The target is DNA polymerase III subunit beta from Candidatus Viridilinea mediisalina.

Target sequence: MATKPSLETIILRLQQLMPEIISEYSVKKIFVFGSYARHEQRDDSDLDLLVTFYTKPGLLKYIALEQYLSDMLGIPVDLVMESALRPEVATHVYADLIHV

Starting nanobody, numbered sequentially along the chain: QVQLQESGGGLVAAGGSLRLSCAASGNLSEFLLLGWYRQAPGKERELVASIVPDVPPKYADSVKGRFTISRDNAKNTVYLAMASLKPEDTAVYYCAAGRAPIYYPPYDPSKLYDYWGQGTQVTVSS

Backbone model:
Amino acid sequence: MATKPSLETIILRLQQLMPEIISEYSVKKIFVFGSYARHEQRDDSDLDLLVTFYTKPGLLKYIALEQYLSDMLGIPVDLVMESALRPEVATHVYADLIHV
Amino acid sequence: QVQLQESGGGLVAAGGSLRLSCAASGNLSEFLLLGWYRQAPGKERELVASIVPDVPPKYADSVKGRFTISRDNAKNTVYLAMASLKPEDTAVYYCAAGRAPIYYPPYDPSKLYDYWGQGTQVTVSS
């Protein structure tokens, strides 16, 4: 079982990747939320990232971004578009946000 | 204050290998981000490799499969193992270390590093 990276380490790597992510995928902002943001993650936790775009990507490009982030961080990423949040869950998501 | 000093550079034939070392005067375990950069004459400084704990290392596409970054906190040293060297790898190589600052736009990855070494020359002859 590999040791999972800390939130601080995840943010640091993401900040290194941001120029590439912005350029290749038109990303505007990324936030960490969920268990990692609350320091409650477990070994089987996905990393929850909230994302906004300058130009909304097609489905294949979105899936490619999610997989790229998973590969670069070495943990499964659950990439959520802010525009896809349903109102009933948005309040909890926004309460936890950590800006990357 | 932390000082970083690179060593292990020199002249090597194409296809050869070198191992660069970067000794730190302070406690290297305080730095989450460690990296190697290089600058060839007339070119901008570029990332070669970087590591953070528990995340796969990041490599420039031009060196993937040939170079390996590692750290040894007990020896306070960062390494860059270079194999299958090519003339285009000729450059001054710098090591760099960063604590874990939160940094926002404009995302300039070089600003994540607090300390830089003075550089060591690697020259790969054809």
């Amino acid at each position: 079982m590999a040791t999972k990276p800390s939130l601080e380490t995840i943010i640091l790597r993401l900040q290194q990747l941001m120029p590439e992510i912005i350029s290749e995928y038109s990303v505007k902002k990324i936030f960490v939320f969920g268990s990692y943001a609350r320091h409650e993650q477990r070994d089987d936790s996905d990393l929850d990232l909230l994302v906004t775009f300058y130009t909304k990507p097609g489905l294949l490009k979105y899936i490619a971004l999610e997989q790229y982030l998973s590969d670069m961080l070495g943990i499964p990423v659950d990439l959520v578009m802010e525009s896809a949040l349903r109102p009933e869950v948005a309040t909890h998501v926004y309460a936890d946000l950590i800006h990357v | 204050q932390v000082q970083l000093q690179e060593s292990g550079g020199g002249l090597v034939a194409a296809g050869g290998s070198l191992r660069l070392s970067c000794a730190a005067s302070g406690n290297l375990s305080e730095f989450l981000l460690l990296g190697w950069y290089r600058q060839a004459p007339g070119k901008e400084r570029e990332l070669v490799a970087s590591i953070v704990p528990d995340v796969p290392p990041k490599y420039a596409d031009s060196v993937k499969g040939r170079f390996t970054i590692s750290r040894d906190n007990a020896k306070n040293t960062v390494y860059l193992a270079m194999a299958s060297l090519k003339p285009e790898d000729t450059a001054v190589y710098y090591c760099a270390a960063g604590r874990a600052p939160i940094y926002y736009p404009p995302y300039d990855p070089s600003k994540l590093y607090d300390y830089w070494g003075q550089g060591t020359q690697v020259t790969v002859s054809s």

Every structure and binding effect here is a computed prediction, not a measurement.

## Mutant 1

Problem: Does the binder improve on the starting design, our first reference, with threonine in place of Pro56 and methionine in place of Pro57?

Solution: No, predicted binding declines sharply. In CDR2, Pro56 lies against target Leu73 and Gly74 and makes a backbone hydrogen bond to target Arg13, which Pro57 only grazes. The mutant cannot be placed reliably. One or both prolines may hold the loop in shape.

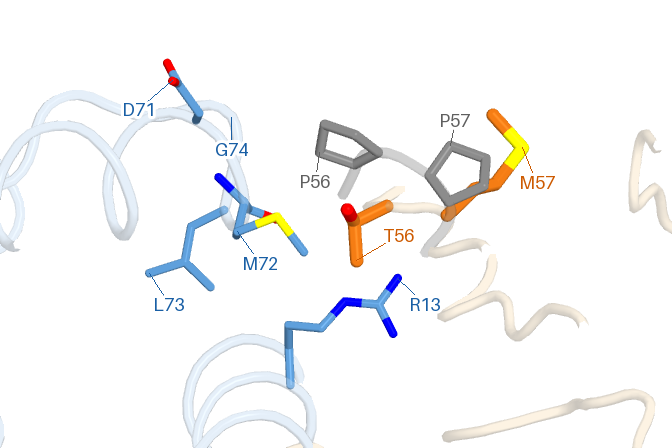
Thr56 and Met57 overlaid on the reference pose near target Arg13, Leu73 and Gly74, with old side chains gray, new ones orange and target residues blue. Each close-up shows one of several predicted models, with close polar atoms joined by dashes; the text counts only contacts that most of the models share.

## Mutant 2

Problem: If we put asparagine in place of Ser50, isoleucine in place of Val52 and isoleucine in place of Tyr113, does binding go down?

Solution: Yes, it is predicted to drop. Ile52 packs much as valine does, but position 50 loses its backbone hydrogen bond to target Arg13, and position 113 its hydrogen bond to target Gln16. Either loss could matter.

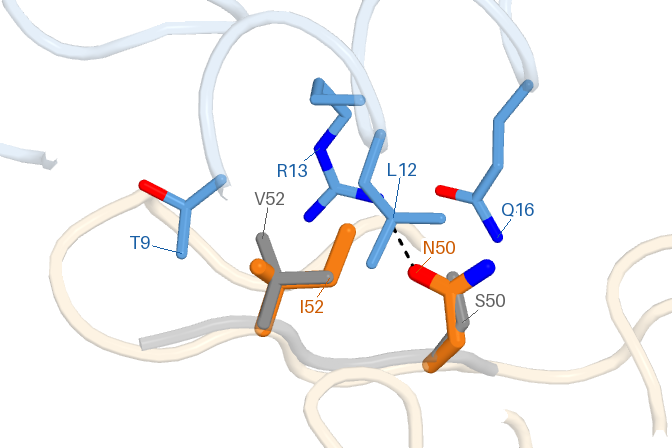
Replacements Ile52 and Asn50 with target Thr9, Leu12, Arg13 and Gln16.

## Mutant 3

Problem: Could lysine in place of Ala100 give the binder a tighter hold?

Solution: Yes, the modelled hold is tighter, and this becomes the reference. Either residue only brushes target Glu8 and Leu12, but nearby CDR3 contacts change: Pro101 and Tyr103 engage target Glu8, and the Ile102 backbone bonds to target Gln15, while Tyr107 loses some packing. A positive charge may suit the neighborhood of that glutamate.

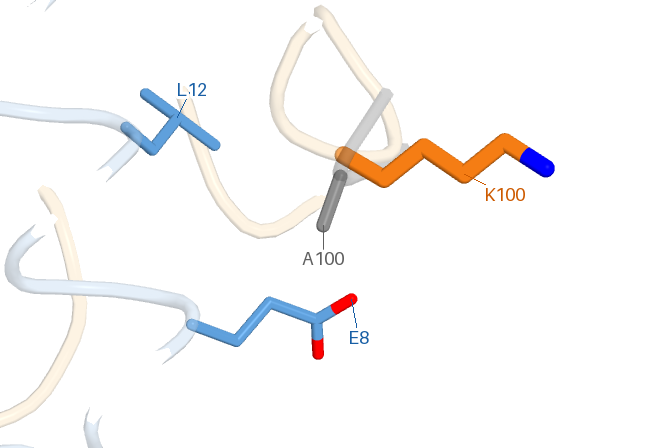
Lysine in place of Ala100, with target Glu8 and Leu12.

## Mutant 4

Problem: Suppose we introduce leucine in place of Val52, glutamate in place of Tyr103 and proline in place of Tyr107. What happens to binding?

Solution: It is expected to improve, and all three replacements enter the reference. Val52 packs only against target Arg13 at this stage, whereas the longer leucine also reaches Thr9 and Leu12 on that helix. In CDR3, position 103 gives up a hydrogen bond to target Glu8, and position 107 its packing against target His99. Leucine may supply the gain, but it is not tested alone.

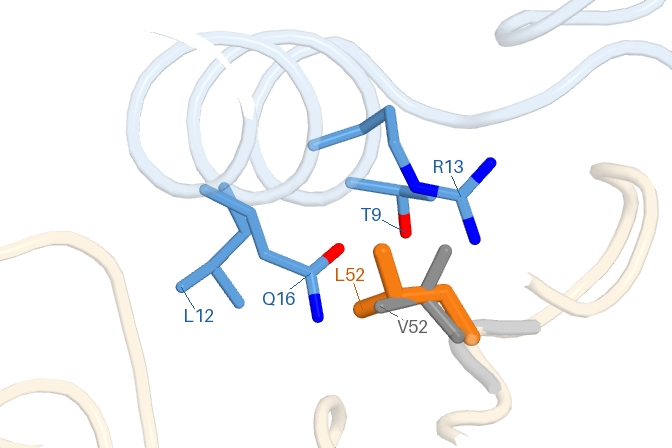
Leucine in place of Val52, with target Thr9, Leu12 and Arg13.

## Mutant 5

Problem: Compared with the reference, does binding improve with valine in place of Pro56 and valine in place of Lys100?

Solution: No, computed binding declines steeply, and no dependable pose emerges. The mutant gives up both the proline seated on target Leu73 and Gly74 and the lysine near target Glu8, so either could be responsible.

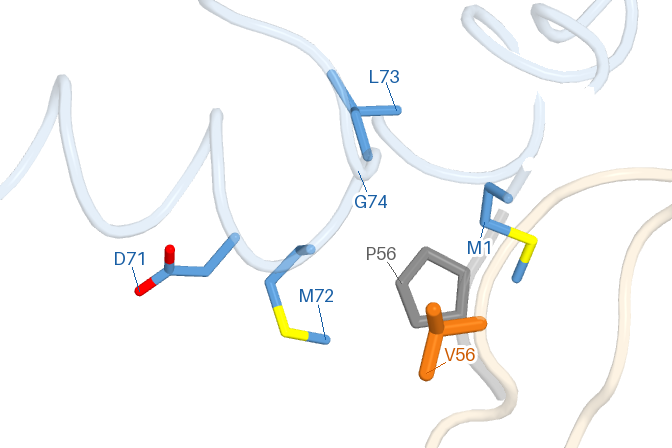
Valine in place of Pro56, overlaid on the reference pose near target Leu73 and Gly74.

## Mutant 6

Problem: So with only isoleucine in place of Lys100, does binding go down?

Solution: Yes, it drops greatly in the prediction. The light touch on target Glu8 disappears, the binder shifts, and its Lys58 leaves target Met72. Losing the charge, or putting a branched side chain close to the backbone, may unsettle CDR3.

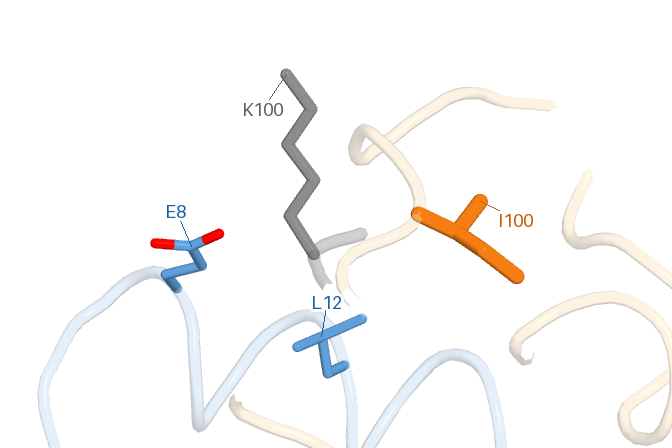
Isoleucine in place of Lys100, with target Glu8 and Leu12.

## Mutant 7

Problem: Could leucine in place of Lys58, together with leucine in place of Ile102, tighten the hold?

Solution: Yes, a tighter hold is predicted, making this the reference. In CDR2, Leu58 keeps only the contact with target Leu17, a natural nonpolar partner, and forfeits a salt bridge to target Glu20. Leu102 retains the backbone bond to target Gln15, while binder Tyr104 gains target His99 and binder Pro105 gains target Met18 and Val100. Better seating of CDR3 may outweigh the losses.

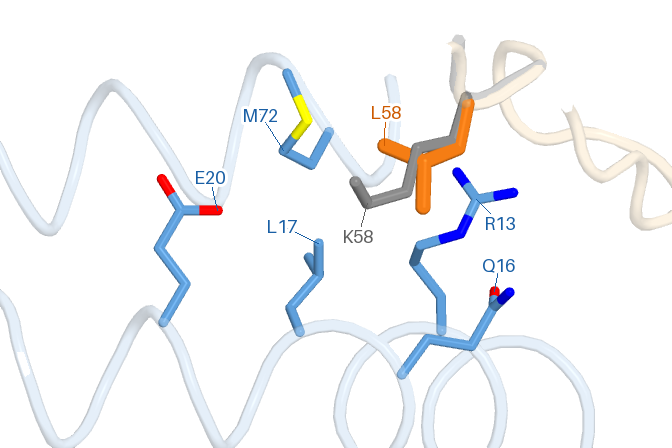
Leucine in place of Lys58, with target Leu17, Glu20 and Met72.

## Mutant 8

Problem: Suppose the binder has phenylalanine in place of Leu32, asparagine in place of Tyr104 and isoleucine in place of Pro106. How does binding respond?

Solution: It is expected to weaken. Leu32 in CDR1 rests on target Glu8 and Leu12, Tyr104 rests on target His99, and Pro106 skims the surface. None of their replacements keeps a stable contact, which plausibly explains the decline.

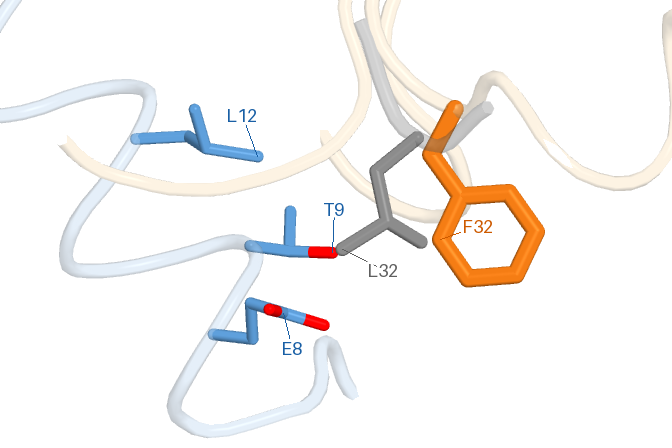
Phenylalanine in place of Leu32, with target Glu8, Thr9 and Leu12.

## Mutant 9

Problem: Does a version with serine in place of Pro53 and phenylalanine in place of Pro105 bind better than the reference?

Solution: No, predicted binding declines. Position 53 stays marginal, while Phe105 keeps target Met18 but trades target Gln15 and Val100 for Lys28 and His99. Binder Tyr113 also loses its bond to target Gln16. Removing prolines may loosen both loops.

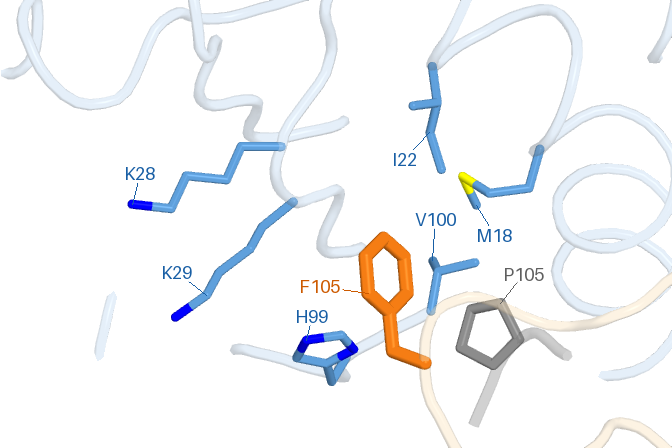
Phenylalanine in place of Pro105 near target Met18, Lys28 and His99, with the old binder overlaid on the new pose.

## Mutant 10

Problem: If we introduce glutamate in place of Leu52 and arginine in place of Leu112, does binding fall?

Solution: Yes, computed binding falls steeply, leaving no trustworthy pose. Leu52 covers target Thr9, Leu12 and Arg13, and Leu112 in CDR3 covers target Gln15 and Gln16. Burying charges against this helix probably costs too much lost hydration.

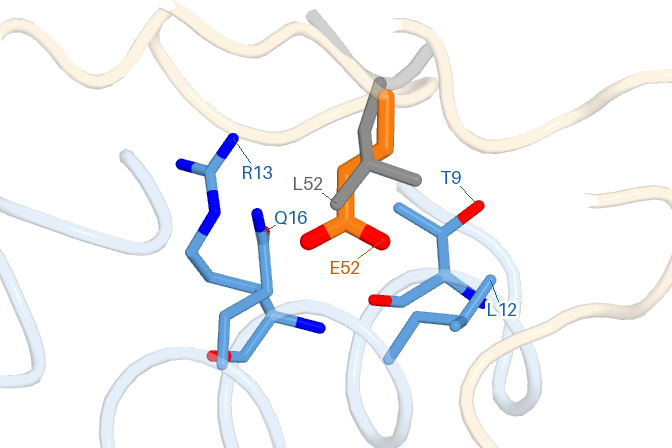
Glutamate in place of Leu52, overlaid on the reference pose near target Thr9, Leu12 and Arg13.

## Mutant 11

Problem: Could the hold tighten with tyrosine in place of Leu32, leucine in place of Pro53 and serine in place of Glu103?

Solution: No, the modelled hold is much looser. Tyr32 keeps its packing and adds a hydrogen bond to target Glu8, and Leu53 remains peripheral. However, position 103 loses a backbone bond to target His99, Asp54 leaves target Lys4, and Tyr113 releases target Gln16. These losses only partly explain so large a decline.

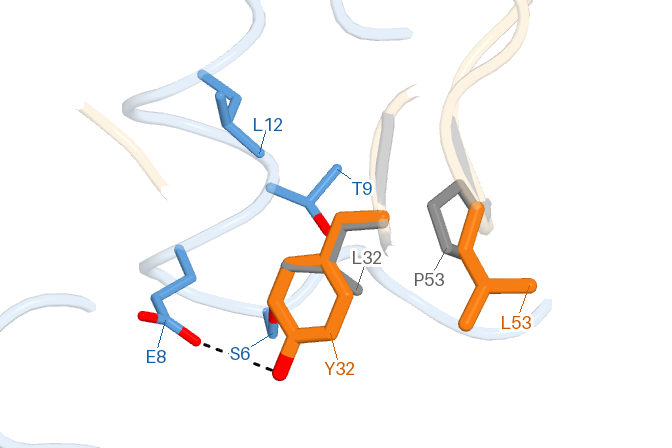
Replacements Tyr32 and Leu53 with target Glu8, Thr9 and Leu12.

## Mutant 12

Problem: Suppose we try phenylalanine in place of Leu52 and methionine in place of Leu102. What becomes of binding?

Solution: It is predicted to weaken. Met102 keeps the backbone bond to target Gln15, and Phe52 extends to target Gln16. Yet binder Tyr113 loses its bond to that glutamine, and Leu58 leaves target Leu17. The ring may crowd its neighbors.

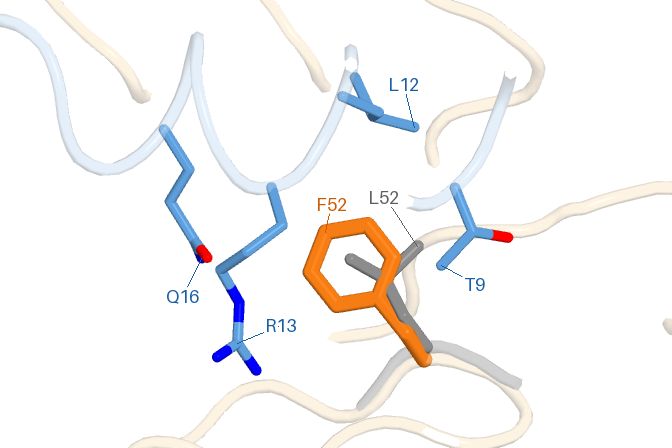
Phenylalanine in place of Leu52, with target Leu12, Arg13 and Gln16.

## Mutant 13

Problem: Does aspartate in place of Glu103 improve on the reference?

Solution: No, predicted binding is on a par, and the reference stays. The shorter residue keeps the charge but exchanges the backbone bond to target His99 for glancing contacts, suggesting that this bond contributes little.

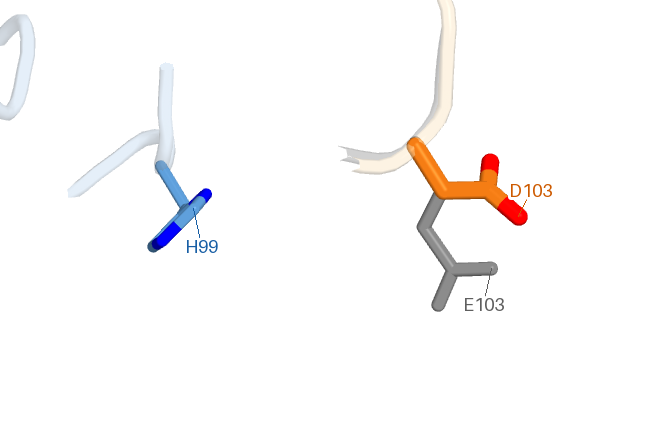
Aspartate in place of Glu103, with target His99.

## Mutant 14

Problem: With tyrosine in place of Leu33, does binding go down?

Solution: Yes, a large drop is predicted. This CDR1 position still meets target Leu12, but Pro101 loses target Ile11, Leu102 loses its bond to target Gln15, and binder Asp61 approaches the like charge of target Glu20. The bulkier, more polar ring seems to fit only at the expense of other contacts.

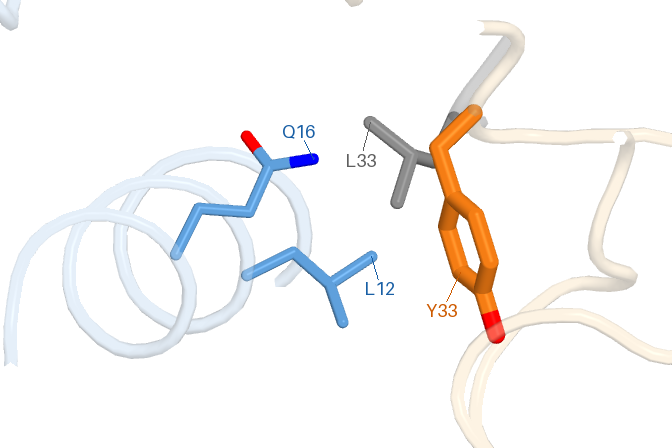
Tyrosine in place of Leu33, with target Leu12 and Gln16.

## Mutant 15

Problem: Could glutamine in place of Leu112 give a firmer hold?

Solution: No, the computed hold is looser. Glutamine keeps the packing against target Gln15 and Gln16 and adds a hydrogen bond to the backbone of target Leu12. Meanwhile, binder Tyr104 loses target His99, and Pro105 loses target Met18 and Val100. The new bond apparently cannot repay that packing.

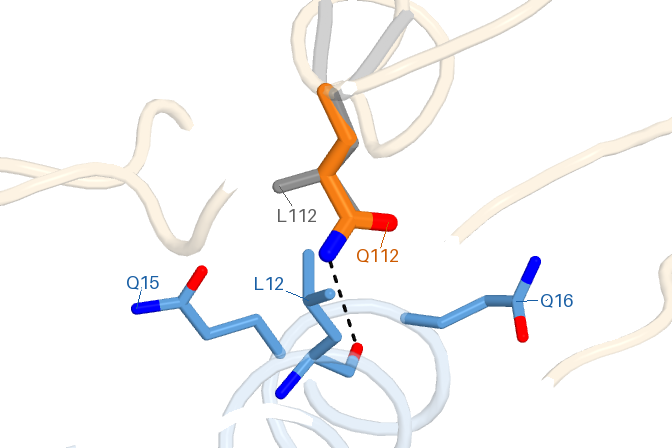
Glutamine in place of Leu112, with target Leu12, Gln15 and Gln16.

## Mutant 16

Problem: Suppose we use valine in place of Leu34, asparagine in place of Pro107 and alanine in place of Ser110. What happens?

Solution: Little change is predicted, so the reference stands. Before and after, positions 34 in CDR1 and 110 in CDR3 make no lasting contact, and 107 merely grazes target Pro19, which probably explains the tolerance.

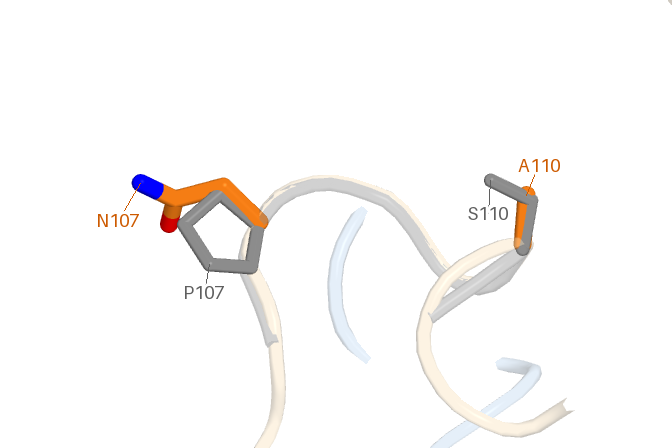
Replacements Asn107 and Ala110, with no target residue close enough to draw.

## Mutant 17

Problem: Is binding better than the reference with phenylalanine in place of Leu32, histidine in place of Pro53 and phenylalanine in place of Val55?

Solution: No, predicted binding declines sharply. His53 settles on target Pro5 and Thr9, Phe55 adds target Arg13, and Phe32 trades target Glu8 for Thr9. But the binder shifts, separating its Leu33, Leu52 and Asp54 from target Leu12, Thr9 and Thr3, respectively. Together, the rings may be too bulky for the original fit.

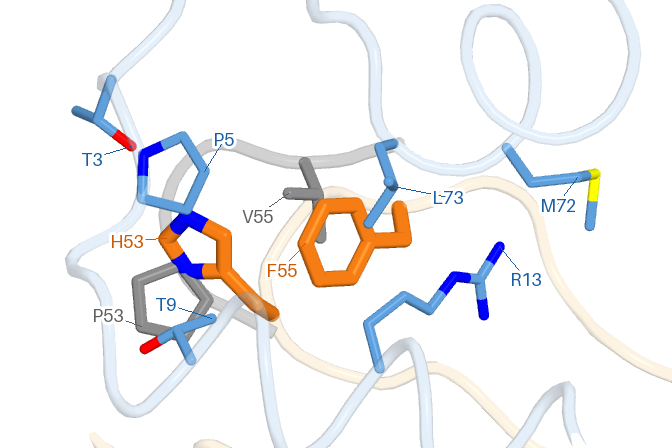
Replacements Phe55 and His53 with target Pro5, Thr9, Arg13 and Leu73.

## What the target wants

The best design is mutant 7, predicted to bind far better than the start. It carries Leu52, Leu58, Lys100, Leu102, Glu103 and Pro107.

Final sequence: QVQLQESGGGLVAAGGSLRLSCAASGNLSEFLLLGWYRQAPGKERELVASILPDVPPLYADSVKGRFTISRDNAKNTVYLAMASLKPEDTAVYYCAAGRKPLEYPPPDPSKLYDYWGQGTQVTVSS

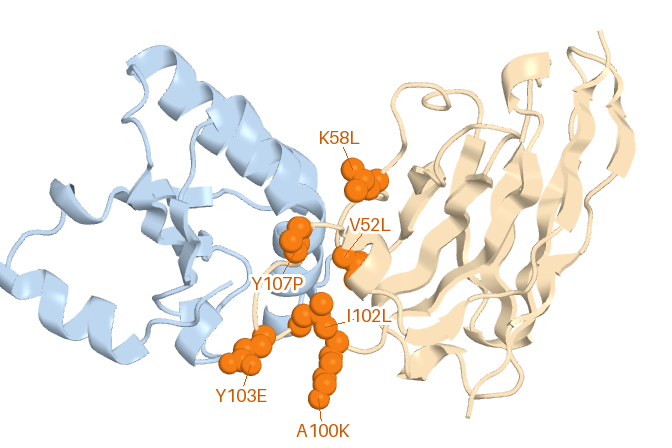
The final complex, with the target pale blue, the binder pale orange and side chains that differ from the start as orange spheres.

The predictions favor medium-sized aliphatic side chains along the target helix from Glu8 to Leu17, supplied by binder leucines 32, 33, 52, 58 and 112. Binder Val55 and Pro56 cover target Leu73, while Tyr104 and Pro105 reach the patch of target Met18, His99 and Val100. Hydrogen bonds join binder Ser50 and Tyr113 to target Gln16, and the backbones of binder Pro56 and Leu102 to target Arg13 and Gln15.

They also favor lysine at binder position 100, despite its slight contact, and tolerate the modest changes of mutants 13 and 16. They disfavor tyrosine at 33, isoleucine at 100 and glutamine at 112. With less certainty, because the replacements come in combination, they advise against rings at 32, 52 and 55, charges at 52 and 112, and removing the prolines at 53, 56 and 105.